Client: My target is a bacterial PadR family transcriptional regulator: MILVRKCSRQTLALLGALMEQPRTWQHGYELSKGTGLKSGTLYPILIRLSDQGLLDSRWKDAERPGRPPRHVYRLTGSGLALAREQVRVAAESGFGLRPIKAGER

My starting antibody Fv is: VH: QITLKESGPTLVKPTQTLTLTCTFSGFSLSTDNVMISWIRQPPGKALEWLASIDGDKPVGNNPSLKSRLTVTKDTSKNQVVLTMTNMDPVDTATYYCARASSRARPPYGMDIWGQGTLVTVSS VL: DIQMTQSPSSLSTSVGDRVTITCRASQDIGGILAWYQQKPGKAPKLLIYAASFLKSGVASRFSGSGSGTDFTFTISSLQPEDVATYFCQQALTPYFTFGQGTKLEIK

In silico complex, binder last:
Amino acid sequence: MILVRKCSRQTLALLGALMEQPRTWQHGYELSKGTGLKSGTLYPILIRLSDQGLLDSRWKDAERPGRPPRHVYRLTGSGLALAREQVRVAAESGFGLRPIKAGER
Amino acid sequence: QITLKESGPTLVKPTQTLTLTCTFSGFSLSTDNVMISWIRQPPGKALEWLASIDGDKPVGNNPSLKSRLTVTKDTSKNQVVLTMTNMDPVDTATYYCARASSRARPPYGMDIWGQGTLVTVSS
Amino acid sequence: DIQMTQSPSSLSTSVGDRVTITCRASQDIGGILAWYQQKPGKAPKLLIYAASFLKSGVASRFSGSGSGTDFTFTISSLQPEDVATYFCQQALTPYFTFGQGTKLEIK
Repeated sequence: MILVRKCSRQTLALLGALMEQPRTWQHGYELSKGTGLKSGTLYPILIRLSDQGLLDSRWKDAERPGRPPRHVYRLTGSGLALAREQVRVAAESGFGLRPIKAGER
Repeated sequence: QITLKESGPTLVKPTQTLTLTCTFSGFSLSTDNVMISWIRQPPGKALEWLASIDGDKPVGNNPSLKSRLTVTKDTSKNQVVLTMTNMDPVDTATYYCARASSRARPPYGMDIWGQGTLVTVSS
Repeated sequence: DIQMTQSPSSLSTSVGDRVTITCRASQDIGGILAWYQQKPGKAPKLLIYAASFLKSGVASRFSGSGSGTDFTFTISSLQPEDVATYFCQQALTPYFTFGQGTKLEIK
């Protein structure tokens, strides 16, 4: 039997934030605030998820004219399925999704 | 093998319109979800982004150049075309087309570049 | 509108030396920064994306770090073939902006 590998706490926090509004495109700064992940941790996870086909991204036009577009993210169908499974697995083991505090691993 | 190549005039007169064509191979704008960007570099100076287009539509134009720029595509010919109106000697530069990462990833830079074409604007 | 300030503008050092180049963004760009190498008469070559990810096929002596507004590019041991101009670029927005470049030479 092959053991299913759990996501890291940081990855689970990001998946949870993306799952809360799965049809909504979210900015990196919103994901950073919602998870407590700093830019140096957040973007490597976003890149890894995108490389695995679990995350979509696009440019979103600014609401104010003249402001440049910003990059936004949401889970793919495959990403949402994985996120739901990982949250279910974490809940069965008592691991909860919460923002990462400074100094946590 | 993925390639891009710029083509067009190497000398234009002030006030004329520049038309440059980027011909690419080894990928498709419509199915591979990539972006083509036009960038220029005046001799000895920094790179300047001009305009970008993906498989759906133009992504944007450099606001400092106002409406001088138009970017279009012809997916049947694997071409992207940049048009720049009212050329001036300060627009003398090497012009590049480049491919950005797939749209399934954040665009972190341009991974494939054409060789560039020097366009001189002089009377 | 996001300005990239790069330093130094030029650098002359010896083969085997550690090289450090810095780039500062006028506003928080997260980690969405790329580093390019450009040799005379050639197109730029992407070395590093997302501040710290080495592009496939790029030598491991190249590295990048930073987030927010302050970024660093490092060559751990300079080689003769590394003589080039190096640029940073923000990609937080599709309105890409580039640093002015650092010309790297060997003494």

Where do they meet?

Consultant: The site spans the target's helical residues Y43, P44, I47 and S50, strand residues W59, R70, H71 and Y73, and loop residues P68 and P69. CDR-H3 reaches I47, S50, H71 and Y73, CDR-L1 and CDR-L2 meet Y43 and P44, and CDR-L3 covers W59 and P68 to R70.

Binder residues always carry VH or VL and are numbered sequentially along each chain; unprefixed residues are the target's. Every structure and effect on binding here comes from computation, not experiment.

Client: Up, down, or flat: predicted binding after VH R105->G?

Consultant: Flat. This CDR-H3 arginine hydrogen-bonds through its backbone to target S50, which glycine only grazes. Neither that bond nor the long side chain seems essential here. The starting design remains the incumbent, the best so far.

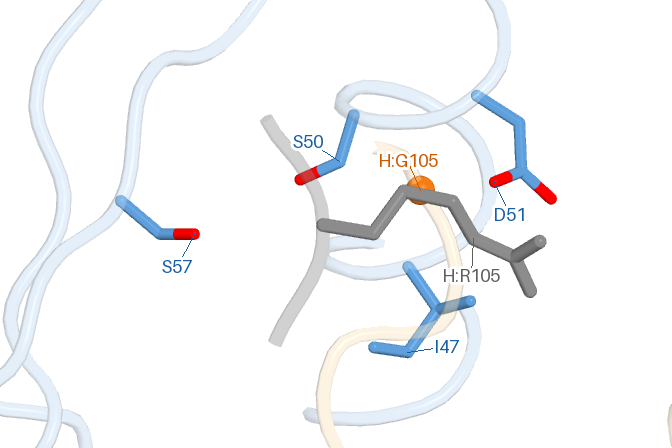
VH R105->G near target I47, S50, D51 and S57, with the old side chain gray, the new one orange and target residues blue. Throughout, dashed lines are the polar contacts of just the one model drawn; the text goes by what most predictions agree on, which may be fewer bonds.

Client: Does VL G30->E reduce the predicted affinity for the target?

Consultant: No, it raises it, and the edit is kept. Glycine in CDR-L1 hardly reaches target S39 and Y43. Glutamate lies against Y43, hydrogen-bonds to it and forms a salt bridge with R70, so it probably helps by bringing a carboxylate to polar partners that glycine leaves unused.

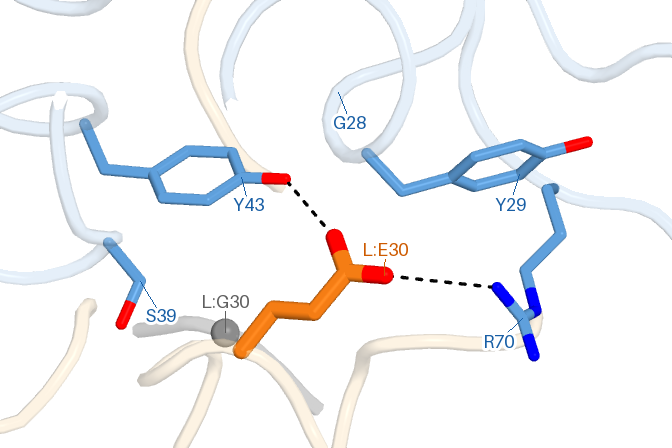
VL G30->E beside target S39, Y43 and R70.

Client: Is VL T93->H predicted to be affinity-enhancing, affinity-reducing, or neutral?

Consultant: Affinity-reducing, so threonine stays. Both residues rest on target P68 from CDR-L3, and the variant even adds a contact between VL Y49 and target I47. The contacts don't explain the loss.

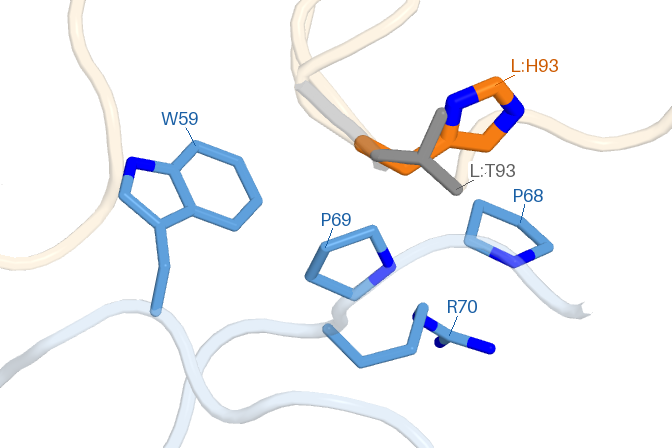
VL T93->H with target W59, P68, P69 and R70.

Client: Does modelled binding go up, go down, or stay flat after VH R103->I?

Consultant: Down. The CDR-H3 arginine has no stable partner, whereas isoleucine leans on target R58. However, VH V59 loses its contact with target W59, which may cost more than the new contact returns. The incumbent stands.

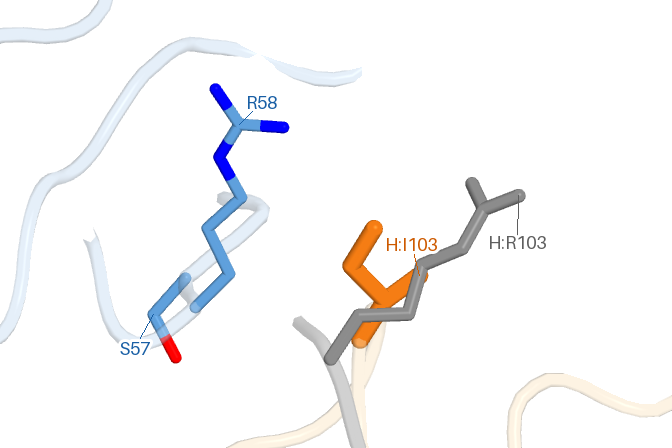
VH R103->I near target S57 and R58, with the old binder laid onto the new pose.

Client: Is VL G31->T expected to reduce affinity?

Consultant: No, it leaves it about as is, and the edit is dropped. Threonine turns a glancing CDR-L1 contact with target S39 into real packing, but the salt bridge from VL E30 to target R70 disappears. The two changes may cancel.

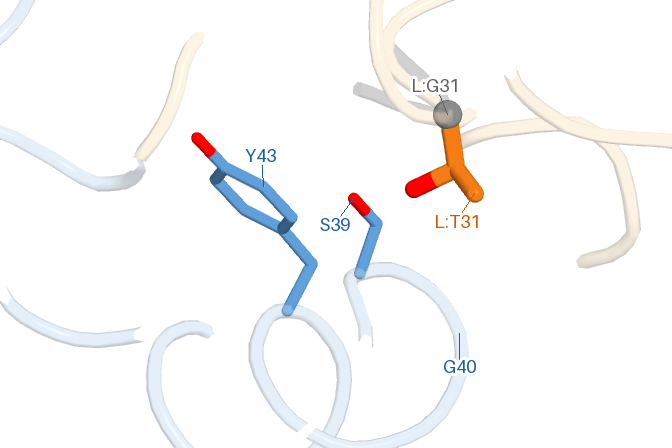
VL G31->T beside target S39, G40 and Y43.

Client: How would you classify the predicted effect of VL G31->A?

Consultant: Strongly affinity-enhancing, making this the incumbent. Alanine fits against both target S39 and Y43. Elsewhere, VH S102 gains a backbone hydrogen bond to target H71, while VH M35 leaves W59. A lone methyl group seems to fill space that glycine leaves empty, perhaps more neatly than branched, polar threonine.

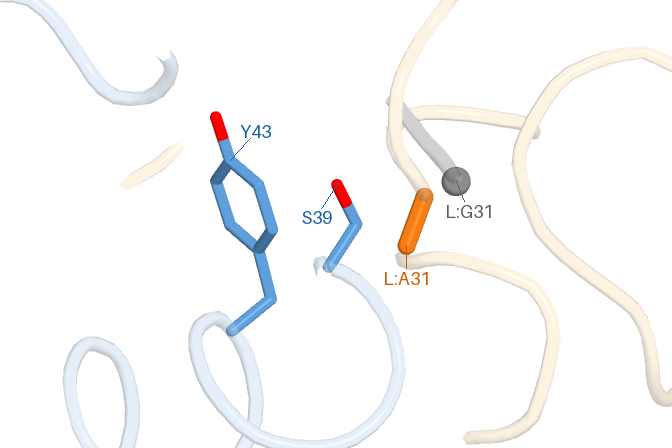
VL G31->A beside target S39 and Y43.

Client: Up, down, or flat: computed binding after VH P107->W?

Consultant: Down, so proline stays. It sits against target W59 and H71, while tryptophan meets I47, S50, S57 and Y73 instead. VH R105 gains hydrogen bonds to S50 and VH P106 reaches W59, but VH V59 loses W59, and the backbone bonds from VH S102 to H71 and VH R105 to S57 break. Replacing a rigid proline with a bulky ring probably reshapes CDR-H3 unfavorably.

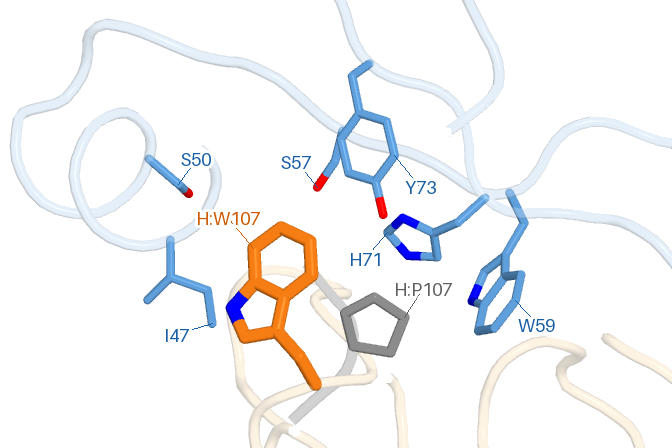
VH P107->W among target I47, S50, S57, W59, H71 and Y73.

Client: Does VL T93->I reduce predicted affinity?

Consultant: Yes, it reduces it, and the incumbent stands. Isoleucine touches target P68 just as threonine does, so again the contacts give no reason. Since histidine also loses, this position may prefer a small side chain with a hydroxyl.

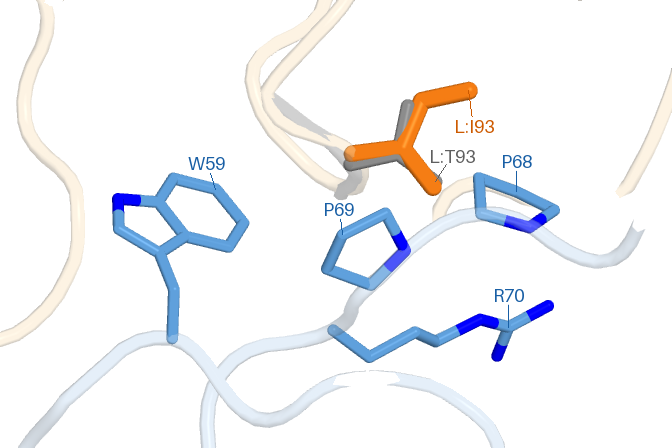
VL T93->I with target W59, P68, P69 and R70.

Client: Classify VL P94->A: enhancing, reducing, or neutral for modelled affinity?

Consultant: Enhancing, and it is carried forward. Alanine preserves proline's packing against target W59 and P69 and adds a backbone-to-backbone hydrogen bond with P69. Proline has no amide hydrogen to donate, so freeing that group in CDR-L3 plausibly explains the gain. VH M35 and VL F96 also settle against W59.

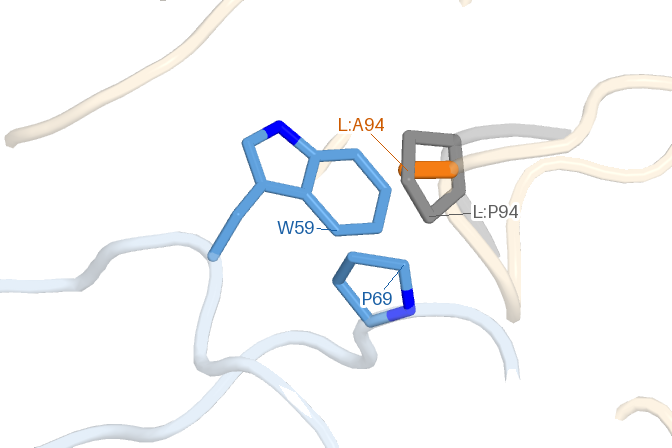
VL P94->A beside target W59 and P69.

Client: Is predicted binding up, down, or flat after VH M35->A?

Consultant: Down, so methionine stays. It reaches from CDR-H1 to target W59, whereas alanine makes no lasting contact. A salt bridge between VH K57 and target D61 also goes. The long, flexible, nonpolar side chain seems useful for reaching the tryptophan ring.

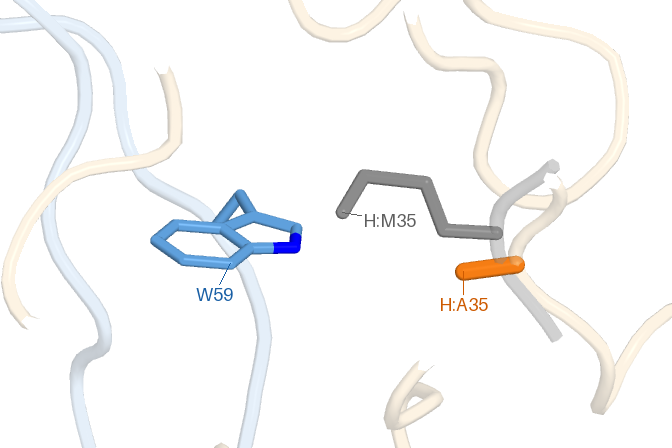
VH M35->A near target W59.

Client: Does VL F53->I lower the computed affinity?

Consultant: No, it stays about level, and the incumbent is unchanged. Phenylalanine in CDR-L2 covers target P44 and I47, isoleucine only P44. VH R105 loses its backbone bond to S57, and VL A31 loses Y43. In possible compensation, VH D54 meets W59, and VH Y108 touches Y43 and hydrogen-bonds to Y73.

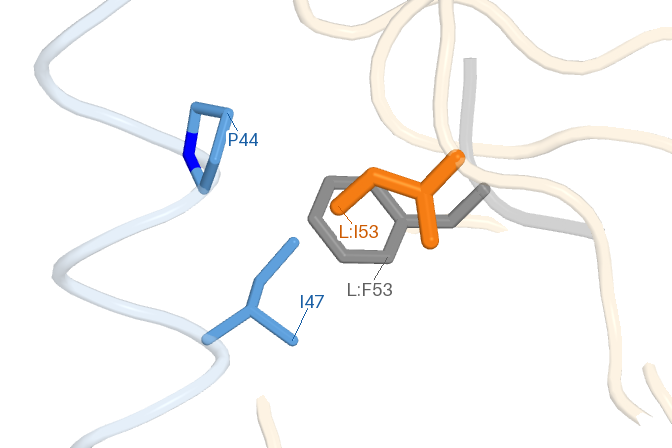
VL F53->I beside target P44 and I47.

Client: Is VH Y108->R affinity-enhancing, affinity-reducing, or neutral in the predictions?

Consultant: Neutral, so this variant is set aside. The CDR-H3 tyrosine, which touches target I47 in the starting design, has no consistent contact in the incumbent. Arginine forms a salt bridge with target D51, but the pairing may only repay the cost of taking both charges from water.

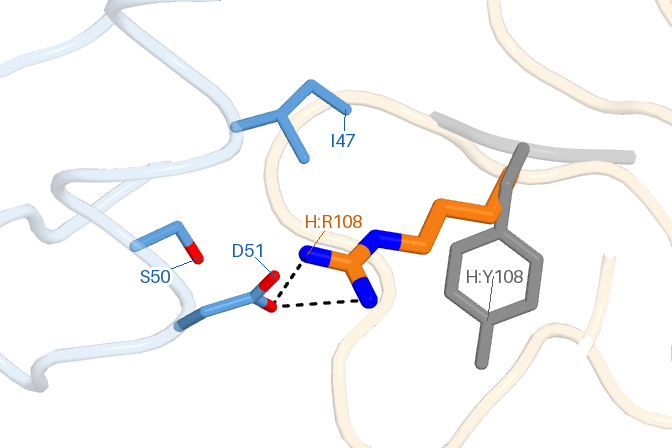
VH Y108->R near target I47, S50 and D51.

Client: Up, down, or flat: expected binding after VH V59->L + VH R105->G + VH Y108->R?

Consultant: Up, and all three join the incumbent. In CDR-H2, valine only brushes target P69, while the longer leucine lies against W59. VH R105 has by now a salt bridge to target D51 and a backbone bond to S57; glycine instead makes backbone bonds to S50, S57 and H71, and the previously idle VH position 108 takes over D51. VH R103 also pairs with target D56, VH P106 meets Y43, and VL Y49 meets I47.

Glycine may let the loop nestle closer while the new arginine preserves the charge pairing. Still, no single edit earns the credit: both CDR-H3 edits are flat alone, the glycine on an earlier background, and the leucine is never tried separately.

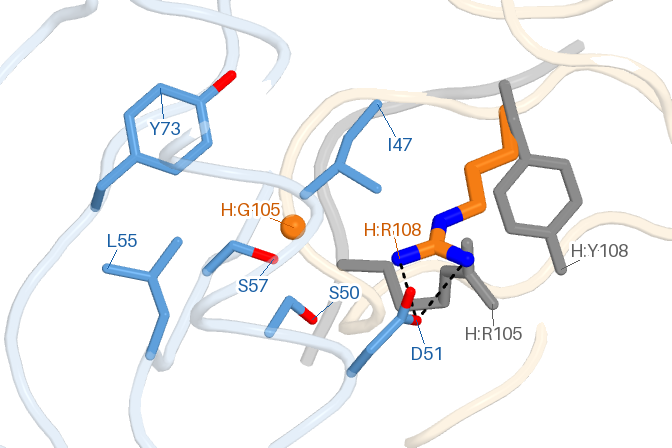
VH R105->G + VH Y108->R among target I47, S50, D51, L55, S57 and Y73.

Client: Does VH P107->L + VL A50->K + VL A91->L reduce predicted affinity?

Consultant: Yes, sharply, and none is kept. Leucine at VH 107 trades target W59 and H71 for I47. Lysine at VL 50 in CDR-L2 touches I47 as alanine does, but brings a charge near that nonpolar side chain. Leucine at VL 91 in CDR-L3 loses alanine's faint contact with W59.

VH D54 and VH K57 pick up target W59, but VH M35 loses it, and the links from VH R103 to D56 and VH A104 to S50 break. A disturbed CDR-H3 would fit the earlier tryptophan result, though the blame cannot be divided.

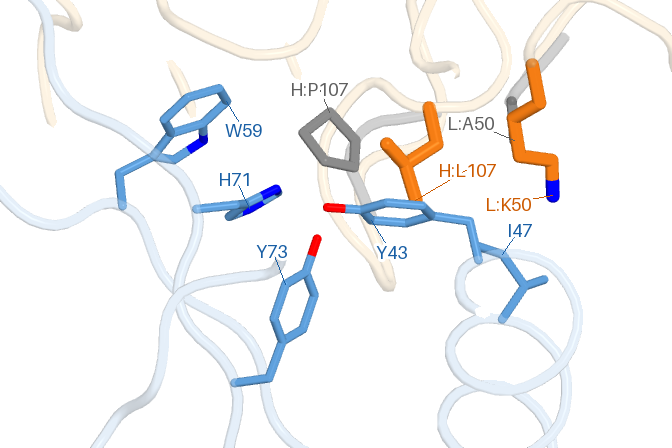
VH P107->L + VL A50->K among target Y43, I47, W59, H71 and Y73.

Client: How do the predictions classify VL E30->D?

Consultant: Neutral, so glutamate stays. Both acids press against target Y43 and hydrogen-bond to it, and aspartate adds a bond to S39 without clear benefit. Glutamate no longer pairs with target R70 in this incumbent, so the shared hold on Y43 may be what matters.

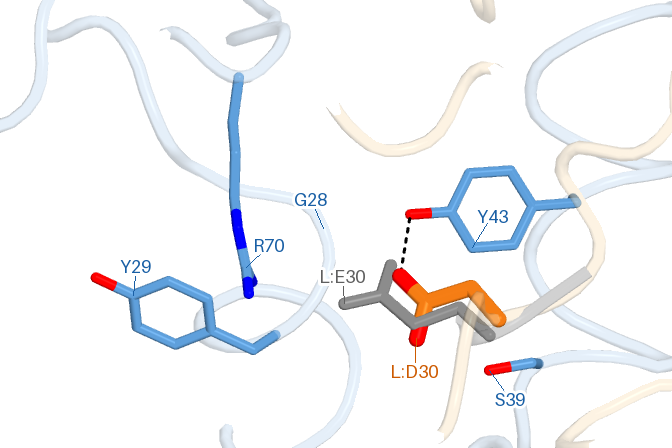
VL E30->D beside target S39, Y43 and R70.

Client: Up, down, or flat: modelled binding after VL A50->P?

Consultant: Down, so alanine stays. Both residues contact target I47, which leaves the drop unexplained. Proline's restricted backbone may suit this part of CDR-L2 poorly.

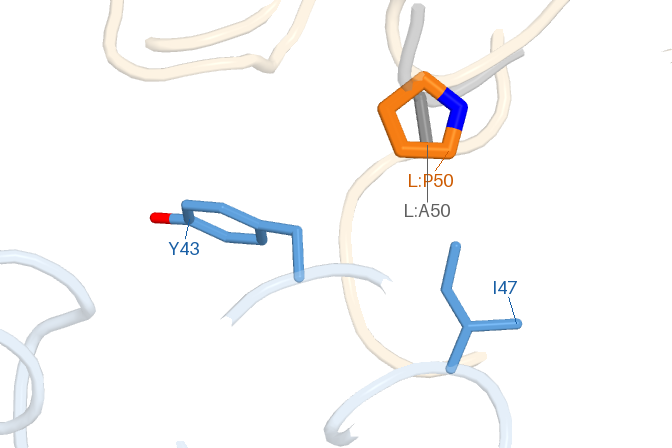
VL A50->P near target Y43 and I47.

Client: Which design is best overall?

Consultant: The incumbent, carrying VH V59->L + VH R105->G + VH Y108->R + VL G30->E + VL G31->A + VL P94->A. It is predicted to bind far better than the start, and its interface is modelled with confidence.

Its sequence is: VH: QITLKESGPTLVKPTQTLTLTCTFSGFSLSTDNVMISWIRQPPGKALEWLASIDGDKPLGNNPSLKSRLTVTKDTSKNQVVLTMTNMDPVDTATYYCARASSRAGPPRGMDIWGQGTLVTVSS VL: DIQMTQSPSSLSTSVGDRVTITCRASQDIEAILAWYQQKPGKAPKLLIYAASFLKSGVASRFSGSGSGTDFTFTISSLQPEDVATYFCQQALTAYFTFGQGTKLEIK

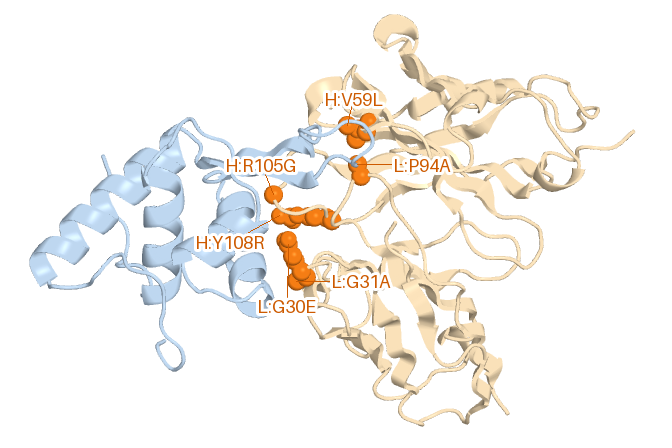
The whole final complex, with the target pale blue, the binder pale orange and side chains that differ from the start as orange spheres.

Client: What does this target want from a binder?

Consultant: The predictions favor an acid at VL 30 and a small alanine at VL 31 against target Y43. They favor nonpolar cover for target W59 from VH M35, VH L59, VH P107, VL A94 and VL F96, with VL 94 free to hydrogen-bond through its backbone to P69. In CDR-H3, the favored combination has glycine at VH 105 making backbone bonds, prolines at VH 106 and 107 against the target's aromatic rings, and arginines at VH 103 and 108 facing target D56 and D51.

They disfavor shortening VH M35 to alanine, bulky replacements for VH P107 or VL T93, isoleucine at VH 103 and proline at VL 50. An added contact alone is a poor guide, especially when it displaces packing or backbone bonds already in place.